Designing a minibinder against 2-amino-4-hydroxy-6-hydroxymethyldihydropteridine pyrophosphokinase

The chemical problem at this site is how to cover a largely nonpolar surface whose parts have very different shapes. Branched aliphatic side chains project from helices, proline and phenylalanine rings lie beside them, and a few polar groups are mixed in. The surface belongs to 2-amino-4-hydroxy-6-hydroxymethyldihydropteridine pyrophosphokinase from Burkholderiales, an enzyme of folate biosynthesis, and the binder is a helical miniprotein of 63 residues.

Target sequence: MSAAGAAAYIGIGANLGDARGNVQRAMLRLDKLKDTKLTGQSSLFRTAPVDADGDDYINAVARIETRLPPDQLLQELQALELEFGRERPYLNAPRTLDLDILLYGQQTILTDVLNVPHPRLTQRAFALIPLLQIDPFIAIPGMGAAHEFIPGIAAQAIQKL

Starting binder sequence: QSIPDLFMDLFRDKFKQDGEDAMAEYKRAGDPQILENFRKLKKRYPKLLGSLKDLKEEMERQQ

A model of the two together, with the target as the first chain:
Amino acid sequence: MSAAGAAAYIGIGANLGDARGNVQRAMLRLDKLKDTKLTGQSSLFRTAPVDADGDDYINAVARIETRLPPDQLLQELQALELEFGRERPYLNAPRTLDLDILLYGQQTILTDVLNVPHPRLTQRAFALIPLLQIDPFIAIPGMGAAHEFIPGIAAQAIQKL
Amino acid sequence: QSIPDLFMDLFRDKFKQDGEDAMAEYKRAGDPQILENFRKLKKRYPKLLGSLKDLKEEMERQQ
Repeated sequence: MSAAGAAAYIGIGANLGDARGNVQRAMLRLDKLKDTKLTGQSSLFRTAPVDADGDDYINAVARIETRLPPDQLLQELQALELEFGRERPYLNAPRTLDLDILLYGQQTILTDVLNVPHPRLTQRAFALIPLLQIDPFIAIPGMGAAHEFIPGIAAQAIQKL
Repeated sequence: QSIPDLFMDLFRDKFKQDGEDAMAEYKRAGDPQILENFRKLKKRYPKLLGSLKDLKEEMERQQ
């Protein structure tokens, strides 16, 4: 793998328990992953739940520099989700913490378990806006500049915390 | 607050925190994609980029 590492962008989300605290703690834990350093952080953002009964969802994006290959990075992220108590008592149950690889260097990755760029990155304000906060000129491999997708998400509700 | 307005606020904060050195670095890099991205954004969202003059003035005042 590259000795200099690769820049990757990690989507972080939570809507259970102390959602703000969980996102903040997860952000800091990314700096402790093997062969990985946290190199950028977005603000936290809030979106309303789809169901009126749910708690707000809290989202952020981290930029990391990592020497882990994409599949090993995914394994580390999944282990971290489990540490935060990712329990699924029923299909589509809420999670304490969601961690997604949004981008990994300039790579396009299409495997059974990992799709990068994340397939809904350009469609979700809670991922696109924090990404653009970190790097407003970022290009998405195969899709062009990320800011060009703002019109398509303009109707979504999101608040910076 | 609308998403275009939110993005413009985030964009202004980024350049304010990075200051003159960040803007000069973008200009020295001469990246035509960055300049074209500014032009596309201004054309699509004139109200968003209508405050670019204000951003430039704020950056100059902080010199």

All structures and effects on binding described here are computed, not measured.

At the start, the binder's first helix lays I3, L6, F7, L10 and F11 across a target patch that includes I129, L132, P136 and I150, while binder K14 hydrogen bonds to the backbone of target I134. Binder Y26, I34, N37 and F38 gather around target F137, and binder K40 forms a salt bridge with target E148. Each design is made from the current lead, the best sequence so far, and compared with it.

1. L6V+F11Y is predicted to be damaging. In the current lead, both positions lie on the first helix, where L6 rests against target I129 and F11 against the target loop residues P136 and F137. Valine shortens one side chain and tyrosine adds a hydroxyl to the other. The variant has no reliable placement on the target, and the effects of the substitutions cannot be separated.

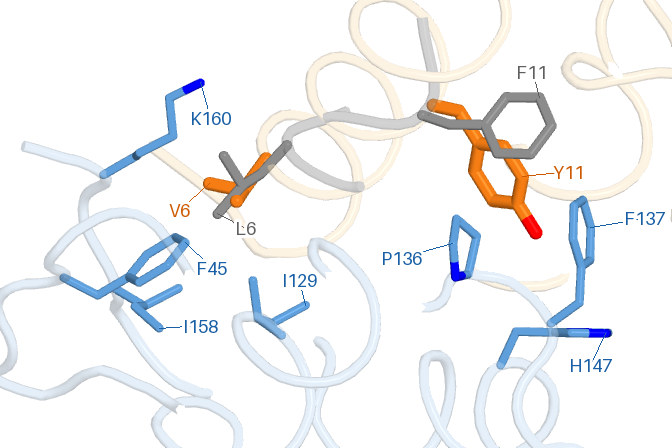
L6V+F11Y near target I129, P136 and F137, with old side chains in gray, new ones in orange and target residues in blue. Here and below, any dashes link polar atoms that lie close in one sampled model; the discussion ignores those that don't recur across predictions.

2. F7E+F11M comes out behind in the prediction. Binder F7, on the first helix, normally lies against target L132 and I150, which offer a carboxylate nothing in return for the water it would lose. That is a plausible cost, but methionine also removes the ring facing target P136 and F137, and there is no trustworthy bound model to inspect.

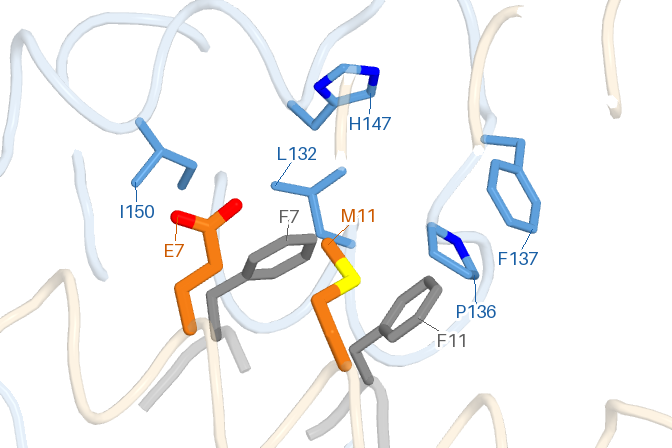
F7E+F11M with target L132, P136, F137 and I150.

3. For F11P+N37E, the predicted effect is damaging. Both original residues touch target F137, F11 from the first helix and N37 from the second. Proline removes an aromatic face and a helical backbone hydrogen bond, while glutamate brings charge near the target's ring. Either could explain why no well-defined complex emerges.

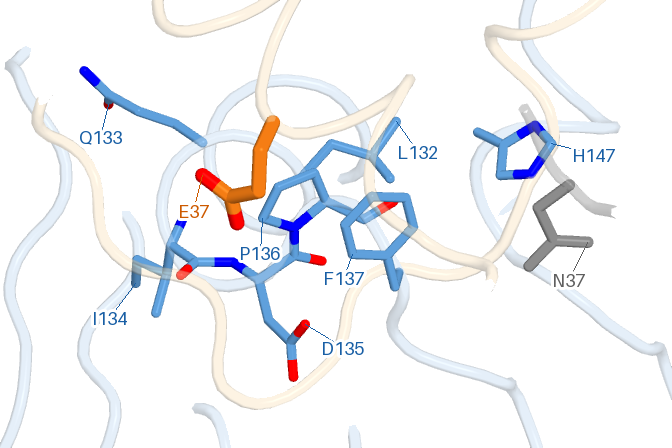
N37E, with the variant superimposed on the earlier design's pose, near target D135, P136 and F137.

4. L6Y falls behind the current lead in the prediction, and its position on the target is uncertain. As a lone substitution, it assigns the loss to binder position 6. A rigid, hydroxyl-tipped ring presumably fits beside target I129 less well than leucine does.

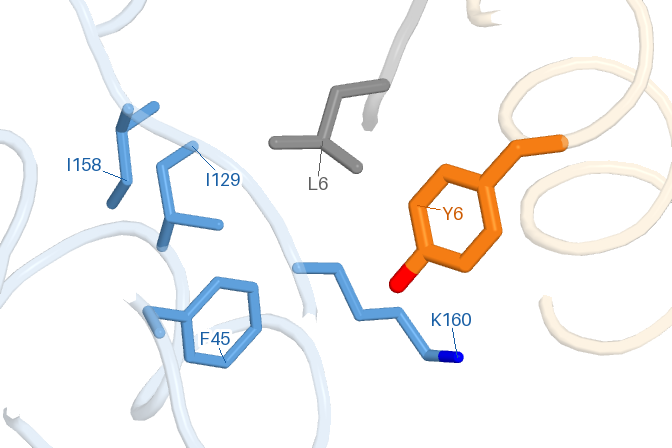
L6Y overlaid on the earlier design's pose, among target F45, I129, I158 and K160.

5. L6W+F7Y is predicted to be damaging, with no dependable binding geometry. Tryptophan puts a still larger ring where leucine meets target I129, and tyrosine adds a polar tip where phenylalanine meets target L132 and I150. Crowding at binder position 6 would agree with the L6Y result, although the hydroxyl at position 7 may also contribute.

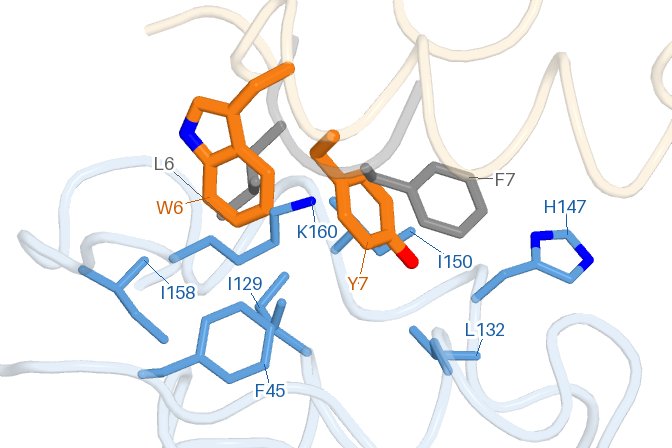
L6W+F7Y beside target F45, I129, L132 and I150.

6. With L6M, the design comes out behind in the prediction. Methionine is nonpolar and close to leucine in volume, yet the model no longer places the binder with any certainty. This suggests that the contact with target I129 depends on shape as well as hydrophobicity, with a flexible, unbranched chain making a poor stand-in.

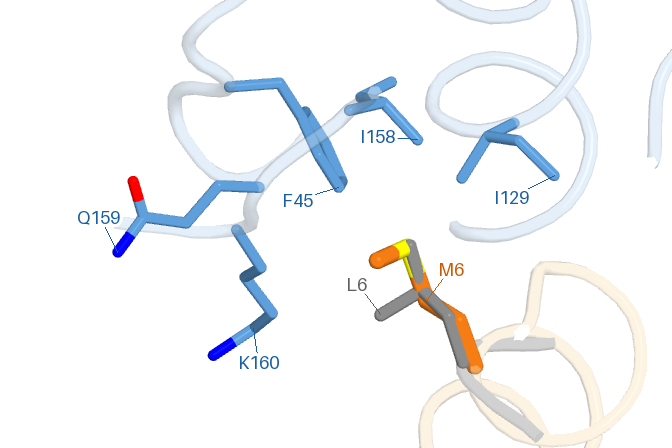
L6M with target F45, I129, I158 and K160.

7. The prediction for F7N is that it is damaging. A small polar amide replaces the ring that covers target L132 and I150, and no convincing complex results. The likely reason is a loss of nonpolar contact, which would also fit the design containing F7E. The starting sequence remains the current lead.

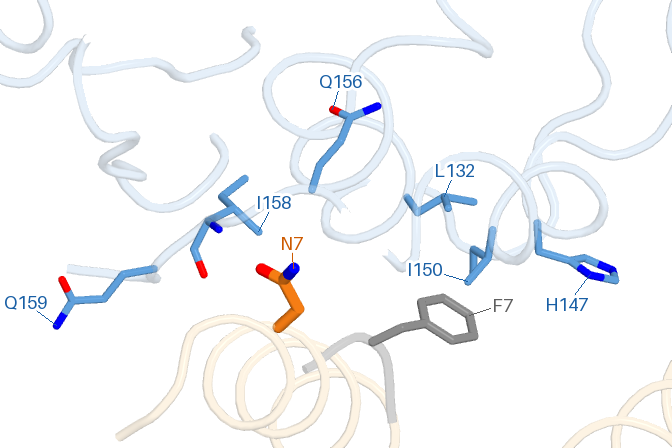
F7N mapped onto the earlier design's pose, with target L132, H147 and I150.

8. K14R+D54E comes out far ahead in the prediction and becomes the current lead. On the first helix, R14 keeps lysine's contact with target P136 but loses the hydrogen bond to the backbone of target I134. Position 54, on the second helix, has no persistent target contact as either acid. The binder also shifts: its L6 gains target K160, its F7 gains target I129 and its F11 gains target L132, while binder F11, I34 and F38 leave target F137. In this arrangement, binder R44 and Y45 meet F137, and binder L52 and L55 reach target I150 and P151, respectively. Better seating of the nonpolar face may explain the gain, but the contacts do not reveal which substitution causes it. Both are carried forward.

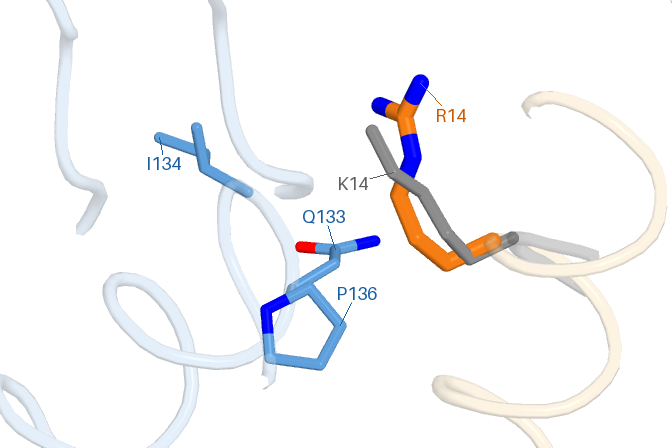
K14R next to target Q133, I134 and P136.

9. Y45W is predicted to be damaging relative to the current lead. At this second-helix position, the indole lies against target P136 and F137 just as tyrosine does, and binder R14 even picks up a hydrogen bond to the backbone of target I134. The contacts do not explain the loss, and tyrosine stays.

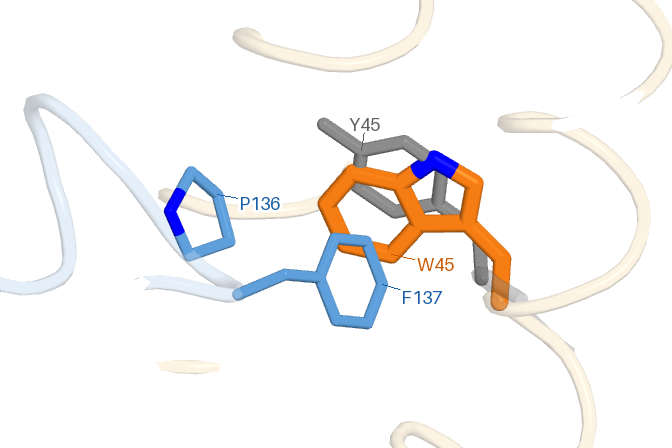
Y45W alongside target P136 and F137.

10. F7L is predicted to be advantageous, and it joins K14R+D54E in the current lead. Leucine retains the contacts with target I129 and I150 and gives up target L132, which binder F11 still covers. A smaller aliphatic group may settle between the isoleucines more comfortably than a flat ring. Touching more residues is evidently no guarantee of a better modelled fit.

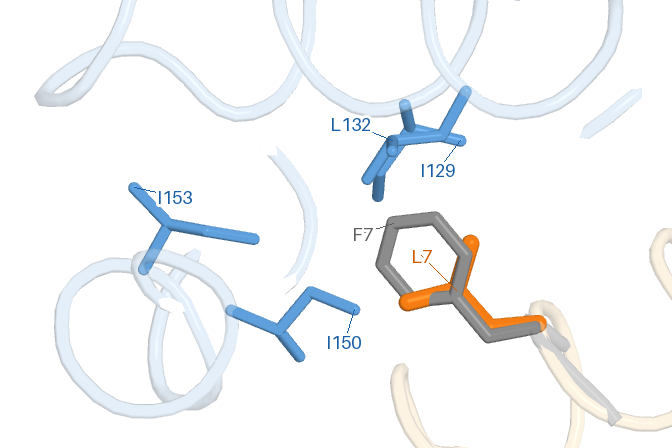
F7L among target I129, L132, I150 and I153.

11. L10F+L52Q lands far behind in the prediction, without a credible bound arrangement. In the current lead, first-helix L10 sits against target F45, Q133 and K160, while second-helix L52 covers target I150. Phenylalanine could crowd the former site, and glutamine brings a polar group to the latter. Both helices change at once, so neither substitution can take the blame alone.

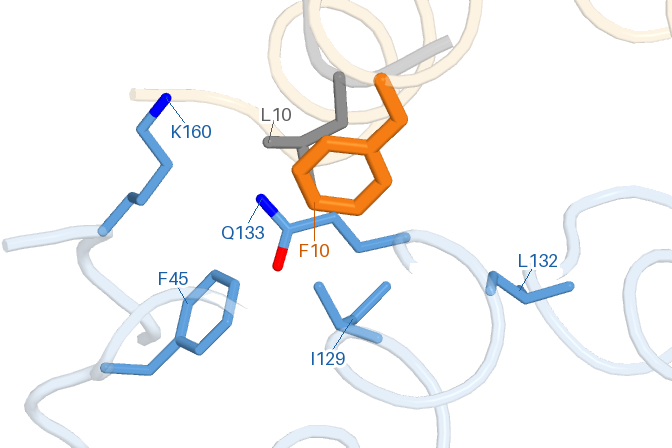
L10F surrounded by target F45, Q133 and K160.

12. L6I is predicted to be tolerated, with essentially no change. Where leucine rests on target I129 and K160, isoleucine only grazes those residues and target F45 and I158. A branched side chain of leucine's size seems sufficient, although the earlier substitutions here are made in the starting background and are not strictly comparable. The current lead keeps L6.

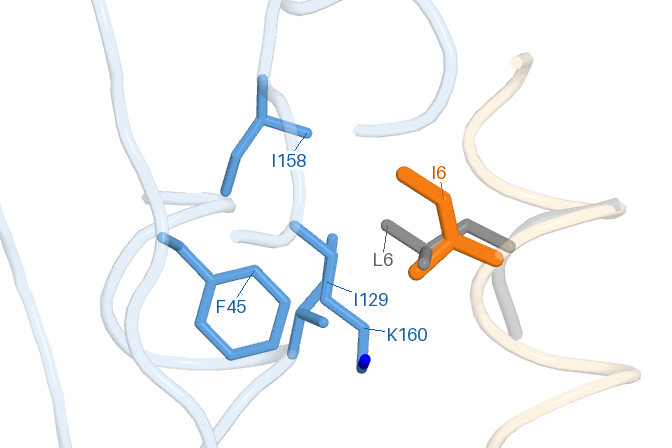
L6I near target F45, I129, I158 and K160.

13. L52I comes out about level with the current lead in the prediction. Both isomers contact target I150, suggesting that this spot accepts an aliphatic group without much regard to where it branches. The substitution is not carried forward.

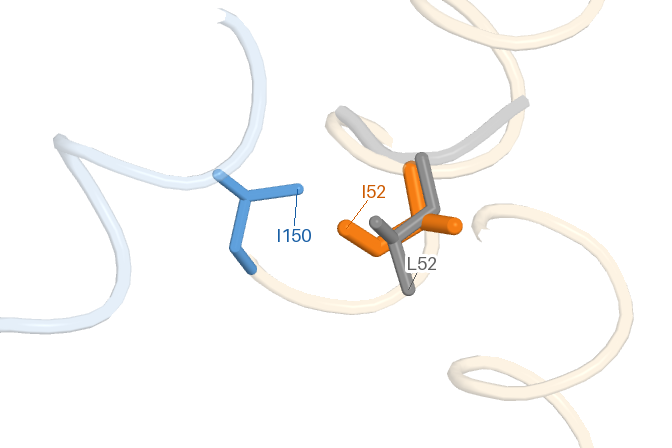
L52I beside target I150.

14. Together, F11L+L55M are predicted to be damaging. Leucine at binder position 11 keeps target P136 but loses L132 and I150, while methionine on the second helix adds target I150 to the existing P151 contact. Elsewhere, binder L7 gains target L132, but binder I3 and L6 both lose target I129. Thinner packing along the first helix is a reasonable explanation, though the pair does not isolate F11L.

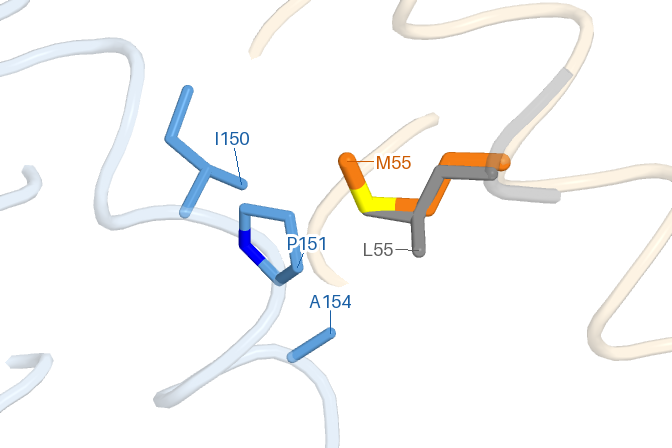
L55M with target I150, P151 and A154.

15. R14L puts the design behind in the prediction. Leucine still meets target P136 and adds target Q133, but binder F11 loses touch with target I150. Arginine's length or charged tip may help seat the helix beside this target loop. Extra hydrophobicity brings no predicted benefit here, and R14 is retained.

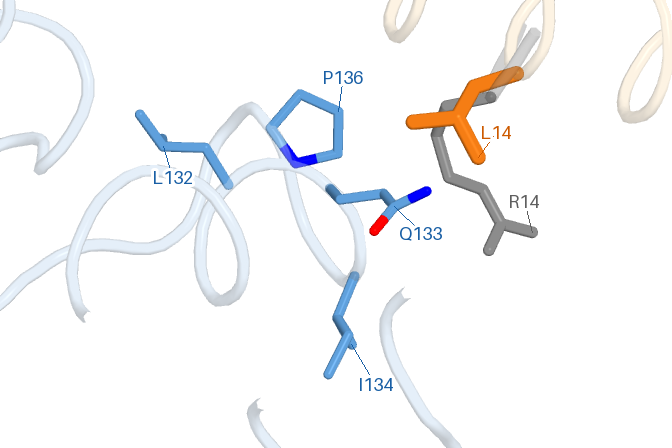
R14L near target L132, Q133, I134 and P136.

16. I3Y+Y45I is predicted to be severely damaging, and the binding mode is left unresolved. Near the start of the first helix, I3 normally nestles among target I129, I153, A154, Q156 and I158, where tyrosine may be too bulky. Isoleucine at binder position 45 meanwhile removes the ring that lies against target P136 and F137. Either change, or both, could account for the drop.

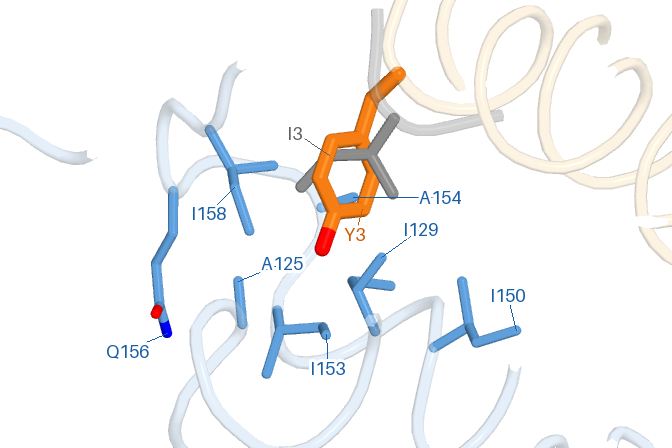
I3Y among target I129, I153, A154, Q156 and I158.

17. I3E+L52Y comes out far behind in the prediction. Glutamate would place a charge in the mostly nonpolar niche around target I129, I153 and I158, and tyrosine would set a much larger group against target I150. Burying the charge looks costly, but with paired substitutions and no reliable complex, that remains an inference.

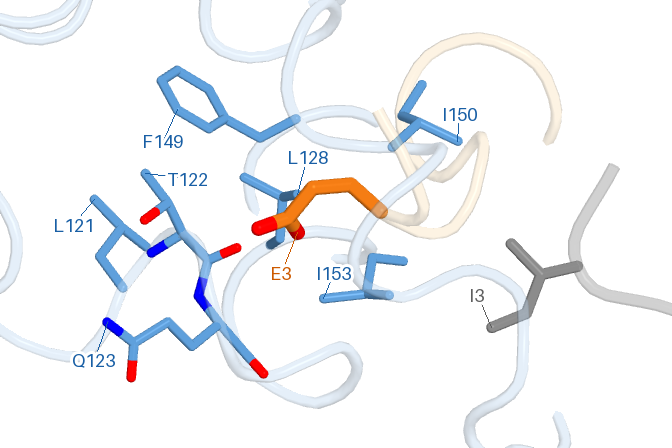
I3E, with the variant laid over the earlier design's pose, shown with target L128, F149, I150 and I153.

18. In the prediction, R44M is tolerated and makes little difference. Methionine on the second helix leans on target F137 as arginine does, so the contact probably relies on the side chain's nonpolar stretch more than on its charge. The current lead keeps R44.

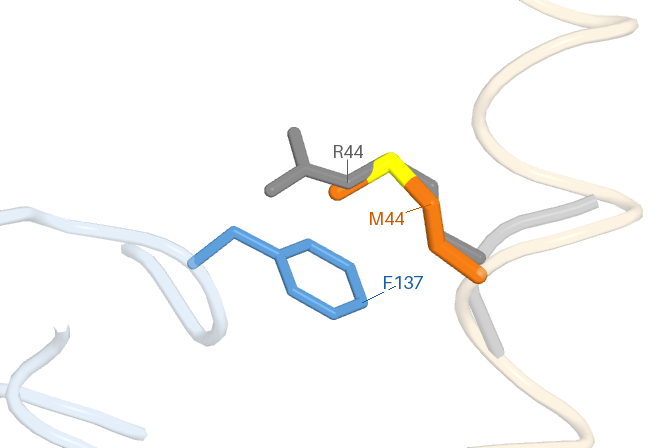
R44M next to target F137.

19. L7V finishes roughly even with the current lead in the prediction. Valine maintains the contact with target I129 but no longer reaches target I150. That loss may matter little because binder F11 and L52 also cover I150. Leucine stays in place.

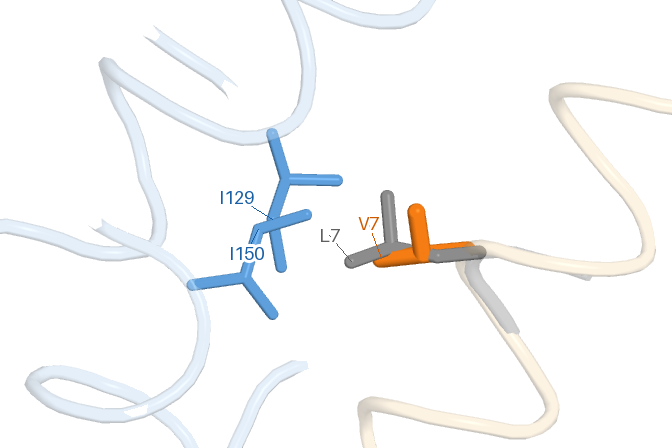
L7V with target I129 and I150.

The best sequence overall is that of design 10, which carries F7L+K14R+D54E. It comes out far ahead of the start in the prediction, and its interface is modelled with confidence.

Final binder sequence: QSIPDLLMDLFRDRFKQDGEDAMAEYKRAGDPQILENFRKLKKRYPKLLGSLKELKEEMERQQ

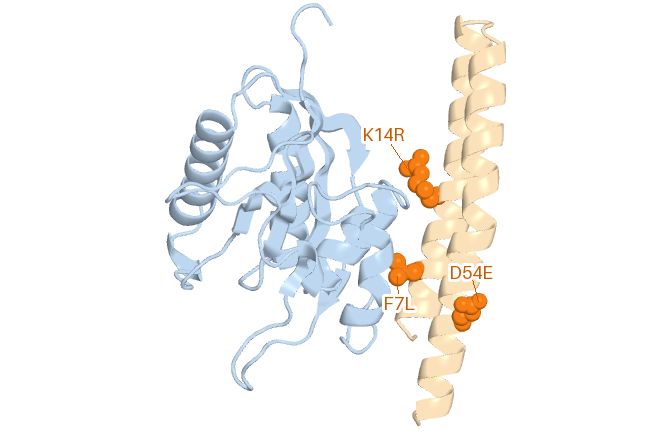
The whole final complex, with the target in pale blue, the binder in pale orange and the side chains changed by F7L+K14R+D54E as orange spheres.

For this target, the predictions favor a nonpolar face spread over two helices, with side chains matched to each site in size and shape. On the binder's first helix, I3 occupies the niche around target I129, I153 and I158, and L10 lies against target F45, Q133 and K160; both are changed only in pairs, so their individual needs are less certain. Binder position 6 does best with leucine or isoleucine beside target I129, and position 7 with a compact aliphatic residue, leucine or valine. Phenylalanine at binder position 11 spans target L132, P136 and I150, and every design replacing it falls behind, though always with another substitution present. Arginine is favored over leucine at binder position 14, and the largest predicted gain belongs jointly to R14 and E54.

On the second helix, binder L41, R44, Y45 and L48 surround target F137, with tyrosine preferred to tryptophan at 45 and either arginine or methionine accepted at 44. Leucine or isoleucine at binder position 52 covers target I150, and binder L55 and M59 extend the face to target P151 and A154. The predictions argue against tyrosine or methionine at binder position 6 and a polar residue at 7. On the weaker evidence of paired substitutions, they also discourage charge at 3, proline at 11, a polar group at 52, and bulky rings in place of I3, L10 or L52.